The target was the cellobiose-specific phosphotransferase enzyme IIB component.

Target sequence: MKKILLVCAAGMSTSMLVKRMIDHANAISLEVNISALAIAEAKGKIKNNEVDVVLLGPQVRFQKPEIEAVAQGKMPVAVIEMKDYGTMNGQAVLEFAMKLLQE

Starting antibody Fv, with heavy (HC) and light (LC) chains each numbered sequentially: VH: QVQLVQSGAEVKKPGSSVKVSCKASGGNFEYYQYSWVRQAPGQGLEYLGWIILKEILIKYNEKFKGRVTITADKSTSTAYMELSSLRSEDTAVYYCARTPFYFPGDDDYPEYWGQGTMVTVSS VL: DVVMTQSPLSLPVTLGQPASISCRSSQSLLDDHGNNYLYWFQQRPGQSPRRLIYKASNRDSGVPDRFSGSGSGTDFTLKISRVEAEDVGVYYCMQDLYFPPTFGQGTKLEIK

The two are predicted to dock like this:
Amino acid sequence: MKKILLVCAAGMSTSMLVKRMIDHANAISLEVNISALAIAEAKGKIKNNEVDVVLLGPQVRFQKPEIEAVAQGKMPVAVIEMKDYGTMNGQAVLEFAMKLLQE
Amino acid sequence: QVQLVQSGAEVKKPGSSVKVSCKASGGNFEYYQYSWVRQAPGQGLEYLGWIILKEILIKYNEKFKGRVTITADKSTSTAYMELSSLRSEDTAVYYCARTPFYFPGDDDYPEYWGQGTMVTVSS
Amino acid sequence: DVVMTQSPLSLPVTLGQPASISCRSSQSLLDDHGNNYLYWFQQRPGQSPRRLIYKASNRDSGVPDRFSGSGSGTDFTLKISRVEAEDVGVYYCMQDLYFPPTFGQGTKLEIK
């Protein structure tokens, strides 16, 4: 089962986005683990190779180089498109994560 | 109708502080990014930082991090920027600007600017 | 900080003629989604800045279609197909891929 990690600021928008991603995964019978963490806690999971793909919210896109340094190429790290994040488009974000997991 | 109304011009002595207000009307105050930008006389534009209330997130340009404080008051729909330890080179017009962060329209991405606040630092 | 370099810095134009402003970034502004984080602003004399173009080529609402943006990566252009009297002012490019957002020096457009 693939593990998707969203890295976020401390706002409420990320939990709603995660919920909408899970709803879509269930609707298409896709078995995937989706979670969100603030940057400090996320780094631990990434360093320990505990997740398969890392998605950054656009408001923390400036942290991408730091997160990539922690990942050391072990998993893809990418920024969620602002329109998909701002509209809470769980389908689009899940599809983006799955594309990254395919290489 | 969206408007950003800033506080009036200020004349300050070196070493003092200034706090500029930016009162927003229209829309849900919490859904926007509020940015602070300054322009010295005859010069270009320079970002100081921004705040996104719903994200509980504030970013400061490191050039000003020790001197700039950005806050907001949801109950009055007002964003604030405070610059401390003023120097003569801080003489500038200070602008607030608002952009959507949540629920932007498809291709409509409006950005609104306040009228600017002149801050003059002189001894 | 990302350096934004505009050319020319002064642009006298005959009314009704085209104008073109160049902007070069010290780093690529293209993200993983194919978006260029490049923005164009107009500042008329005595006024606040106004955004004209977002993400290199998209006109803001209410901006006349004589304004167009193009380019990708490090090289960008703002074009005015037919300059009008109200276009007088200073034009700035800005990048917002890297923090802090940074502006070019400005291009002063004047009617000669």
């Amino acid at each position: 089962m693939k593990k998707i990690l969203l890295v976020c600021a401390a706002g409420m928008s990320t939990s709603m986005l995660v919920k909408r991603m899970i709803d879509h995964a269930n609707a298409i019978s896709l078995e995937v683990n989706i979670s969100a963490l603030a940057i400090a806690e996320a780094k631990g999971k990434i360093k320990n190779n505990e997740v398969d793909v890392v998605l950054l919210g656009p408001q923390v896109r400036f942290q991408k180089p730091e997160i990539e340094a922690v990942a050391q190429g072990k998993m893809p790290v990418a920024v969620i498109e602002m329109k998909d994040y701002g509209t809470m488009n769980g389908q689009a974000v899940l599809e983006f994560a799955m594309k990254l997991l395919q290489e | 109708q969206v408007q950003l109304v800033q506080s009036g011009a200020e004349v300050k002595k070196p070493g003092s502080s200034v706090k500029v207000s930016c009162k927003a009307s229209g829309g849900n105050f919490e859904y926007y990014q509020y940015s602070w930008v300054r322009q010295a006389p005859g010069q270009g534009l320079e970002y100081l930082g921004w705040i996104i209330l719903k994200e509980i997130l504030i970013k400061y340009n490191e050039k000003f991090k020790g001197r700039v404080t950005i806050t907001a008051d949801k109950s009055t729909s007002t964003a604030y920027m405070e610059l401390s330890s003023l120097r003569s080179e801080d003489t500038a017009v200070y602008y607030c600007a608002r952009t959507p962060f949540y629920f932007p329209g498809d291709d409509d991405y409006p950005e609104y600017w306040g009228q600017g606040t002149m801050v003059t630092v002189s001894s | 900080d990302v350096v934004m370099t505009q050319s020319p810095l002064s642009l006298p134009v005959t009314l009704g003629q085209p104008a073109s402003i160049s902007c070069r970034s010290s780093q690529s502004l293209l993200d993983d989604h194919g978006n260029n984080y490049l923005y164009w602003f107009q500042q008329r004399p005595g006024q606040s800045p106004r955004r004209l173009i977002y993400k290199a080529s998209n006109r803001d609402s209410g901006v006349p279609d004589r304004f167009s943006g193009s380019g990708s990566g490090t090289d960008f252009t703002l074009k005015i197909s037919r300059v009008e009297a109200e276009d007088v002012g200073v034009y700035y490019c800005m990048q917002d891929l890297y923090f802090p957002p940074t502006f070019g020096q400005g291009t002063k457009l004047e009617i000669k």

All structures and binding outcomes here were computed, and none was measured.

## Variant 1: LC F99V

The LC F99V replacement severely compromised predicted affinity, so the starting design remained the reference. In CDR-L3, F99 had rested against target F62, whereas the valine variant could not be placed reliably on the target. The short, branched side chain probably could not reach that aromatic ring.

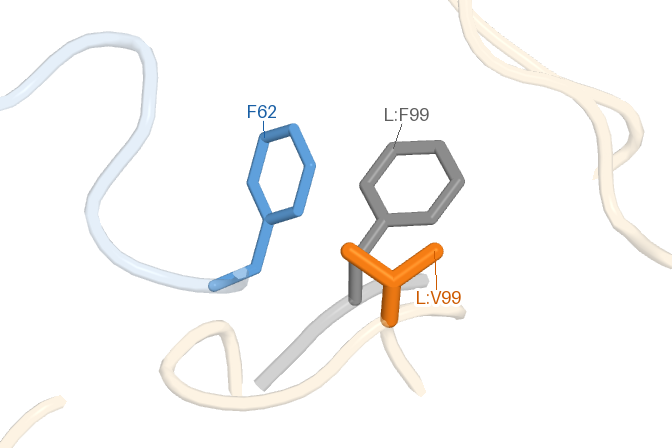
LC F99V beside target F62, with the old side chain in gray, the new one in orange and the target residue in blue. These views use one predicted model apiece and draw its polar contacts as dashes; only those that persist from model to model count as bonds in the text.

## Variant 2: HC P104D

With HC P104D in place, the reference was outperformed in predicted binding. The CDR-H3 proline had lain against target G86. Aspartate found no lasting partner, but neighboring HC F103 gained packing against target T87, suggesting that removing the rigid proline let the loop settle differently. This variant became the reference.

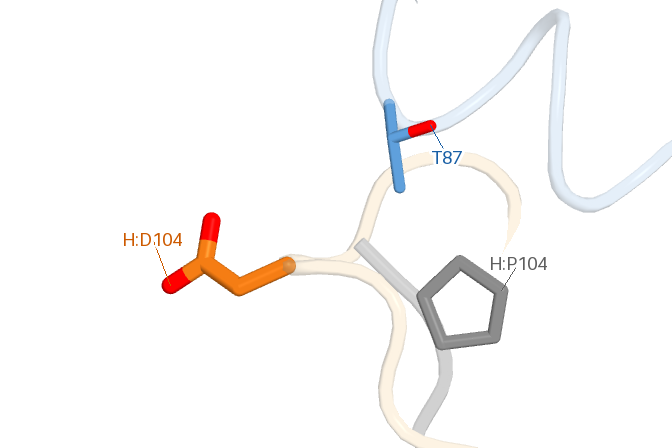
HC P104D near target T87, with the old binder superimposed on the new pose.

## Variant 3: HC I52H

HC I52H was notable for sharply impairing modelled binding, and it was dropped. The CDR-H2 isoleucine had only grazed target Q59, yet histidine left the complex without a credible pose. So slight a contact did not explain the loss, although isoleucine may have supported the shape of the loop.

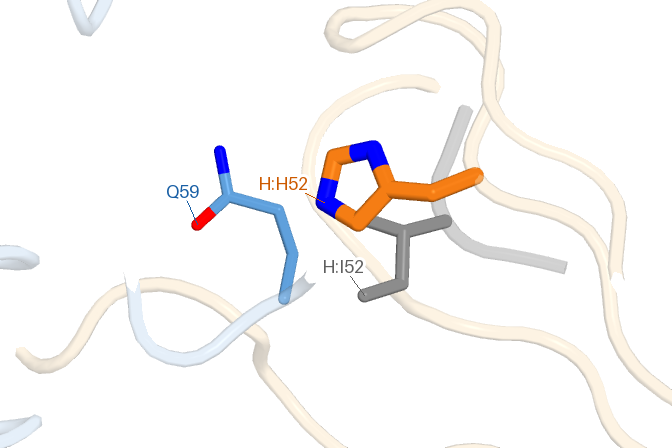
HC I52H beside target Q59.

## Variant 4: HC I52T

Following HC I52T, predicted affinity decreased steeply relative to the reference, which was retained. Threonine kept the branching of isoleucine near target Q59 but was smaller and more polar, and again no dependable complex emerged. Together with histidine, this suggested a need for hydrophobic bulk of the isoleucine kind.

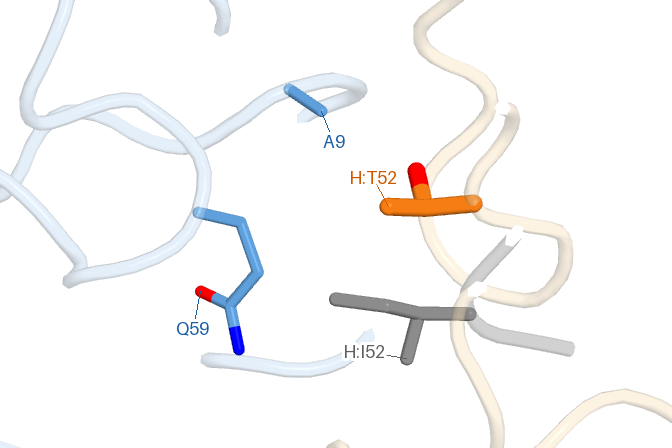
HC I52T with target A9 and Q59.

## Variant 5: LC H33F

The binder was modified through LC H33F, and its computed affinity fell far below the reference. In CDR-L1, histidine had hydrogen-bonded to the backbone of target V79 and E81 while packing against target E81 and F96. Phenylalanine offered a ring without the nitrogens needed for those bonds, a likely reason that no convincing pose was found. Histidine was kept.

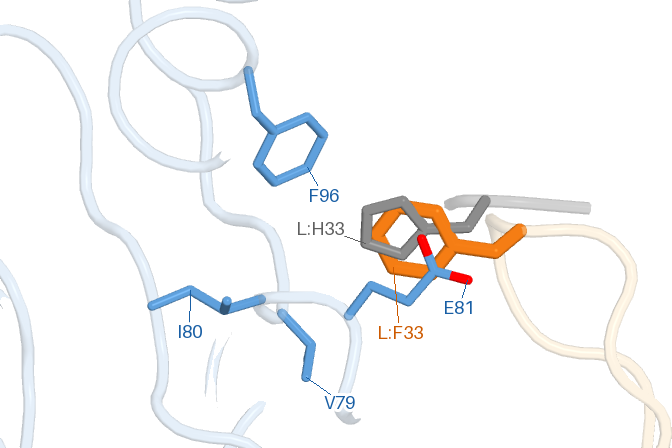
LC H33F among target V79, I80, E81 and F96.

## Variant 6: LC Y37L

The LC Y37L replacement compromised predicted affinity and was set aside. The CDR-L1 tyrosine had leaned on target R61, while leucine made no persistent contact. An aromatic face suits the flat, charged end of arginine, and the shorter aliphatic side chain presumably could not stand in for it.

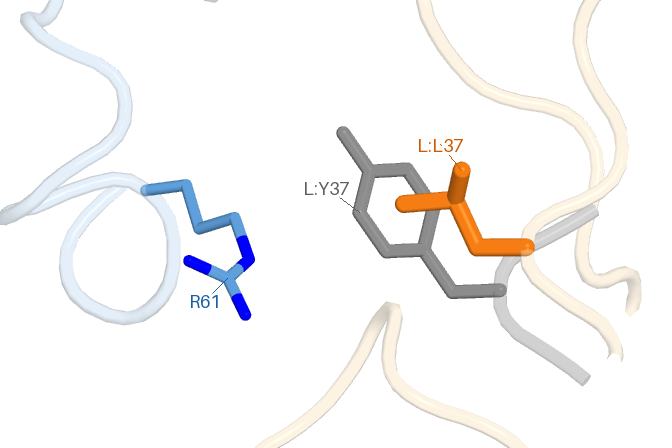
LC Y37L beside target R61.

## Variant 7: HC W50R, HC F101S and LC F99M

With HC W50R, HC F101S and LC F99M introduced together, the reference remained the better predicted binder. HC W50 in CDR-H2 had lightly touched target Q59 and F62, and arginine there brought a positive charge close to target R61. In CDR-H3, HC F101 had covered target P58, Q59, M82 and Y85, whereas serine made only a backbone hydrogen bond to Q59. LC M99 preserved the packing against target F62.

Elsewhere, HC I52 settled against target Q59, but HC E55 lost its hydrogen bond to that residue and HC Y102 lost its hold on target S13. Charge repulsion and reduced packing were both plausible causes, though neither was isolated.

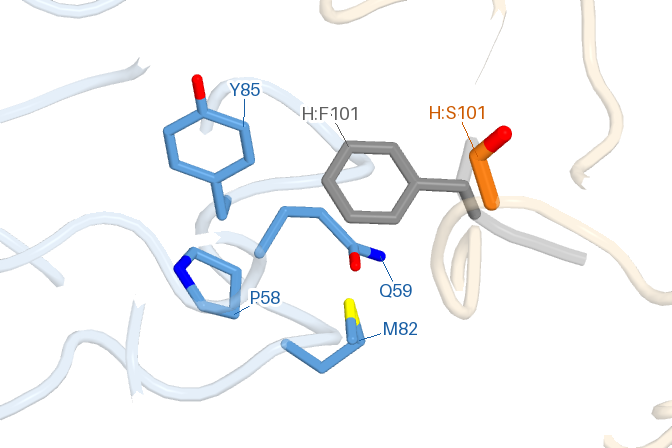
HC F101S with target P58, Q59, M82 and Y85.

## Variant 8: HC E55Y, LC D32W and LC D96W

The combination of HC E55Y, LC D32W and LC D96W greatly impaired predicted binding and was not kept. HC E55 (CDR-H2) had hydrogen-bonded to target S13 and Q59. LC D32 (CDR-L1) had formed a salt bridge with target K64 and touched target A78. LC D96 (CDR-L3) had held target R61 through a salt bridge and a backbone hydrogen bond.

With bulky aromatics replacing these acids, no reliable pose remained. Lost polar pairing or crowding could have been responsible, and no single replacement could be blamed.

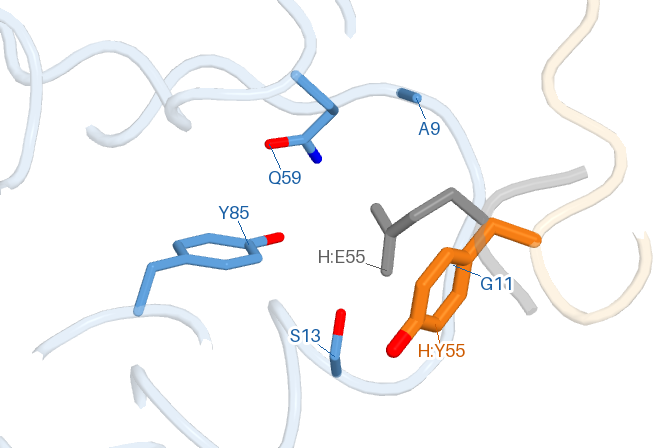
HC E55Y near target A9, G11, S13, Q59 and Y85, with the variant superimposed on the earlier design's pose.

## Variant 9: LC H33M

Following LC H33M, modelled affinity decreased sharply, leaving the reference unchanged. Methionine still met target F96, but it lost the packing against target E81 and the hydrogen bonds to the V79 and E81 backbone. As with phenylalanine, hydrophobic contact seemed unable to replace the polar anchoring of histidine.

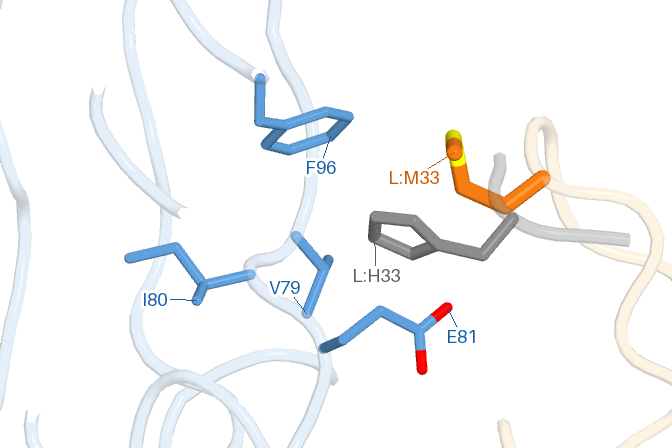
LC H33M among target V79, I80, E81 and F96.

## Variant 10: LC L97Y

The binder received LC L97Y, and its predicted affinity held about steady. At this CDR-L3 position, leucine and tyrosine alike only skimmed target R61 and F62, consistent with the ring adding little. The reference kept leucine.

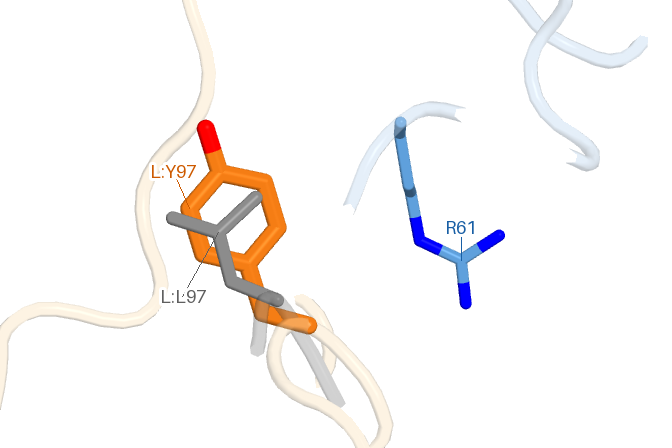
LC L97Y beside target R61.

## Variant 11: HC K59Y, LC L97W and LC F99Y

The HC K59Y, LC L97W and LC F99Y replacements together boosted predicted affinity, and this variant became the reference. LC W97 packed against target R61 and V79, where leucine had hardly engaged the target. LC Y99 kept the contact with target F62 and added R61. In CDR-H2, HC Y59 lay against target F62, as lysine had.

HC E55 also gained packing with target A9, and HC L57 with target V60 and F62. In exchange, HC F103 lost its backbone hydrogen bond to target G86 and its packing with T87, and LC D32 lost its salt bridge to target K64. Fuller aromatic coverage of target R61 and F62 probably outweighed these losses, though the credit belonged to the set as a whole.

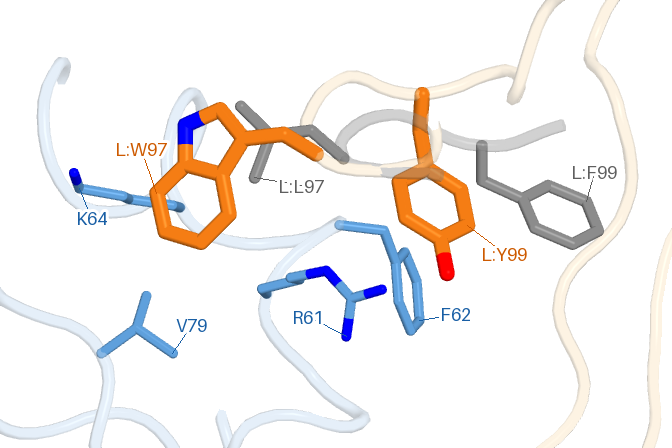
LC L97W and LC F99Y with target R61, F62, K64 and V79.

## Variant 12: HC G105D

With HC G105D in place, the reference was roughly matched in predicted binding. The CDR-H3 glycine had brushed target T87, and aspartate formed no stable contact, so the added charge apparently contributed little. The replacement was not carried forward.

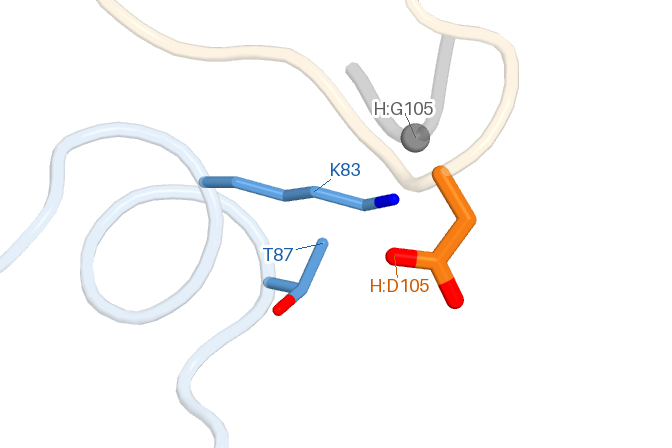
HC G105D near target K83 and T87.

## Variant 13: HC L57V, HC F101S and HC F103L

Taken together, HC L57V, HC F101S and HC F103L impaired computed binding, and the reference stood. In CDR-H2, valine kept the contacts of HC L57 with target A9 and F62 but lost Q59 and V60. HC S101 gave up the packing against target Q59 and Y85. HC F103 had only grazed target G86 and T87, and leucine grazed G86 alone.

HC Y102 gained contact with target M82, while HC E55 lost target A9. The smaller side chains likely left the interface underpacked, but their separate effects were unresolved.

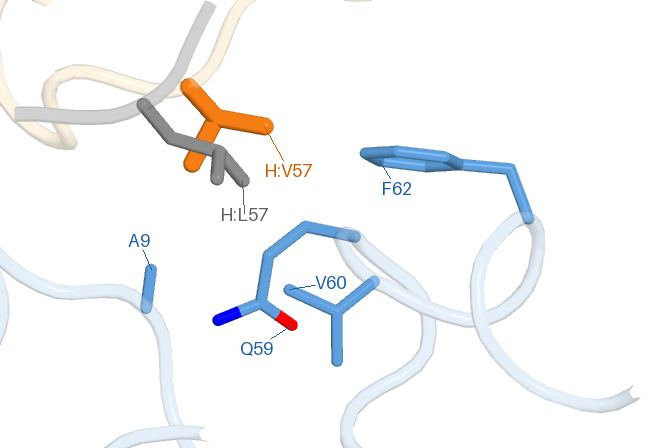
HC L57V with target A9, Q59, V60 and F62.

## Variant 14: HC Y102I, HC Y109L and LC L97 tryptophan to threonine

Following HC Y102I, HC Y109L and LC W97T, predicted affinity decreased, and none was adopted. In CDR-H3, HC Y102 had sat against target S13 and M88, whereas isoleucine met target P58, M82 and Y85. HC L109 lost the tyrosine's contact with target M82, and LC T97 lost the tryptophan's contacts with target R61 and V79. HC E55 gained packing with target M12 but lost its hydrogen bond to S13. The loss of broad aromatic surfaces was a plausible shared cause.

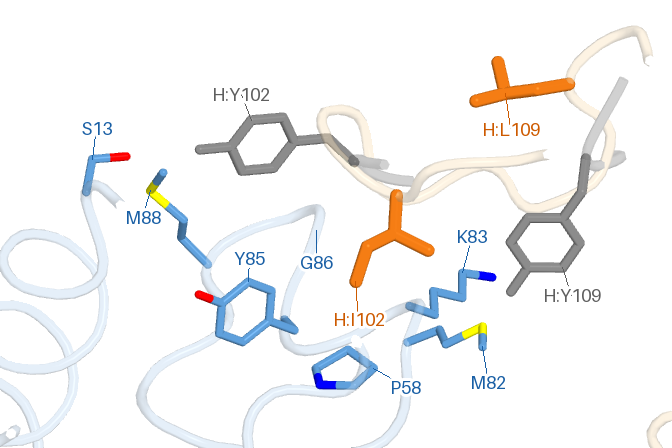
HC Y102I and HC Y109L with target S13, P58, M82, K83, Y85, G86 and M88.

## Variant 15: HC F101V

The binder was modified through HC F101V, and its predicted affinity rose, making this the new reference. Valine stayed against target Q59 but gave up target Y85. HC E55 gained a hydrogen bond to that tyrosine while losing contact with target A9. HC W50 packed against target Q59, and HC F103 recovered its backbone hydrogen bond with target G86.

A compact hydrophobic residue may have let its neighbors seat better while preserving packing that serine lacked. Serine, however, had appeared only alongside other replacements.

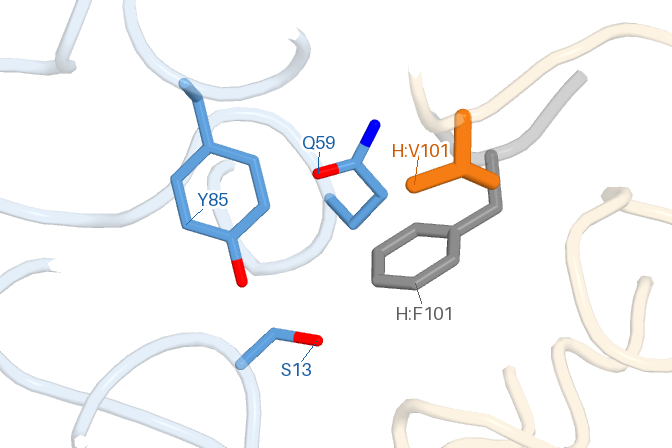
HC F101V with target S13, Q59 and Y85.

## The resulting design and the target's preferences

Variant 15 was the best overall, carrying HC K59Y, F101V and P104D with LC L97W and F99Y. Its predicted binding was far better than that of the starting design, although confidence in the modelled interface was moderate.

Final sequence: VH: QVQLVQSGAEVKKPGSSVKVSCKASGGNFEYYQYSWVRQAPGQGLEYLGWIILKEILIYYNEKFKGRVTITADKSTSTAYMELSSLRSEDTAVYYCARTPVYFDGDDDYPEYWGQGTMVTVSS VL: DVVMTQSPLSLPVTLGQPASISCRSSQSLLDDHGNNYLYWFQQRPGQSPRRLIYKASNRDSGVPDRFSGSGSGTDFTLKISRVEAEDVGVYYCMQDWYYPPTFGQGTKLEIK

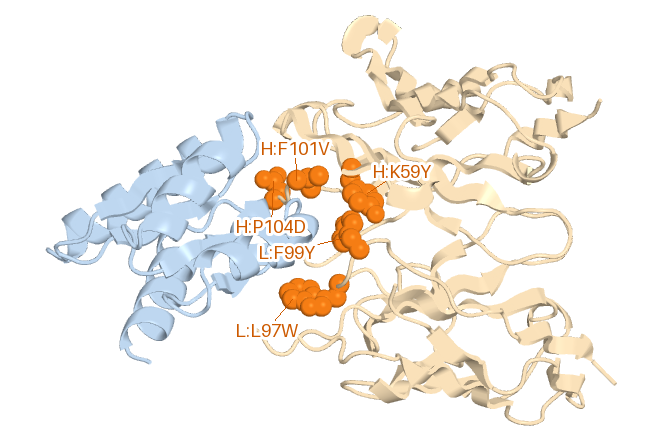
The whole final complex, with the target in pale blue, the binder in pale orange and side chains that differ from the start as orange spheres.

The predictions favored aromatic side chains around target R61 and F62. LC Y37, W97 and Y99 surrounded the arginine, with acidic LC D96 pairing with its charge, while HC W50, HC Y59 and LC Y99 met the phenylalanine. At target V79 and E81 they favored hydrogen bonding, above all from LC H33, with LC N35 also bonding to E81.

Around target Q59, the preferred arrangement had aliphatic HC I52, L57 and V101, with HC E55 hydrogen-bonding to target S13 and Y85. In CDR-H3, HC Y102 engaged target S13 and M88, HC F103 covered target M82, K83, G86 and T87, and HC D107 paired with target K83. Aspartate was favored over proline at HC 104, probably for an indirect reason.

The predictions argued most clearly against nonpolar replacements for LC H33, polar replacements for HC I52, valine at LC 99 and leucine at LC 37. On the weaker evidence of combined replacements, they also discouraged positive charge near target R61, bulky aromatics in place of the interface acids, and shrinking several packing residues at once.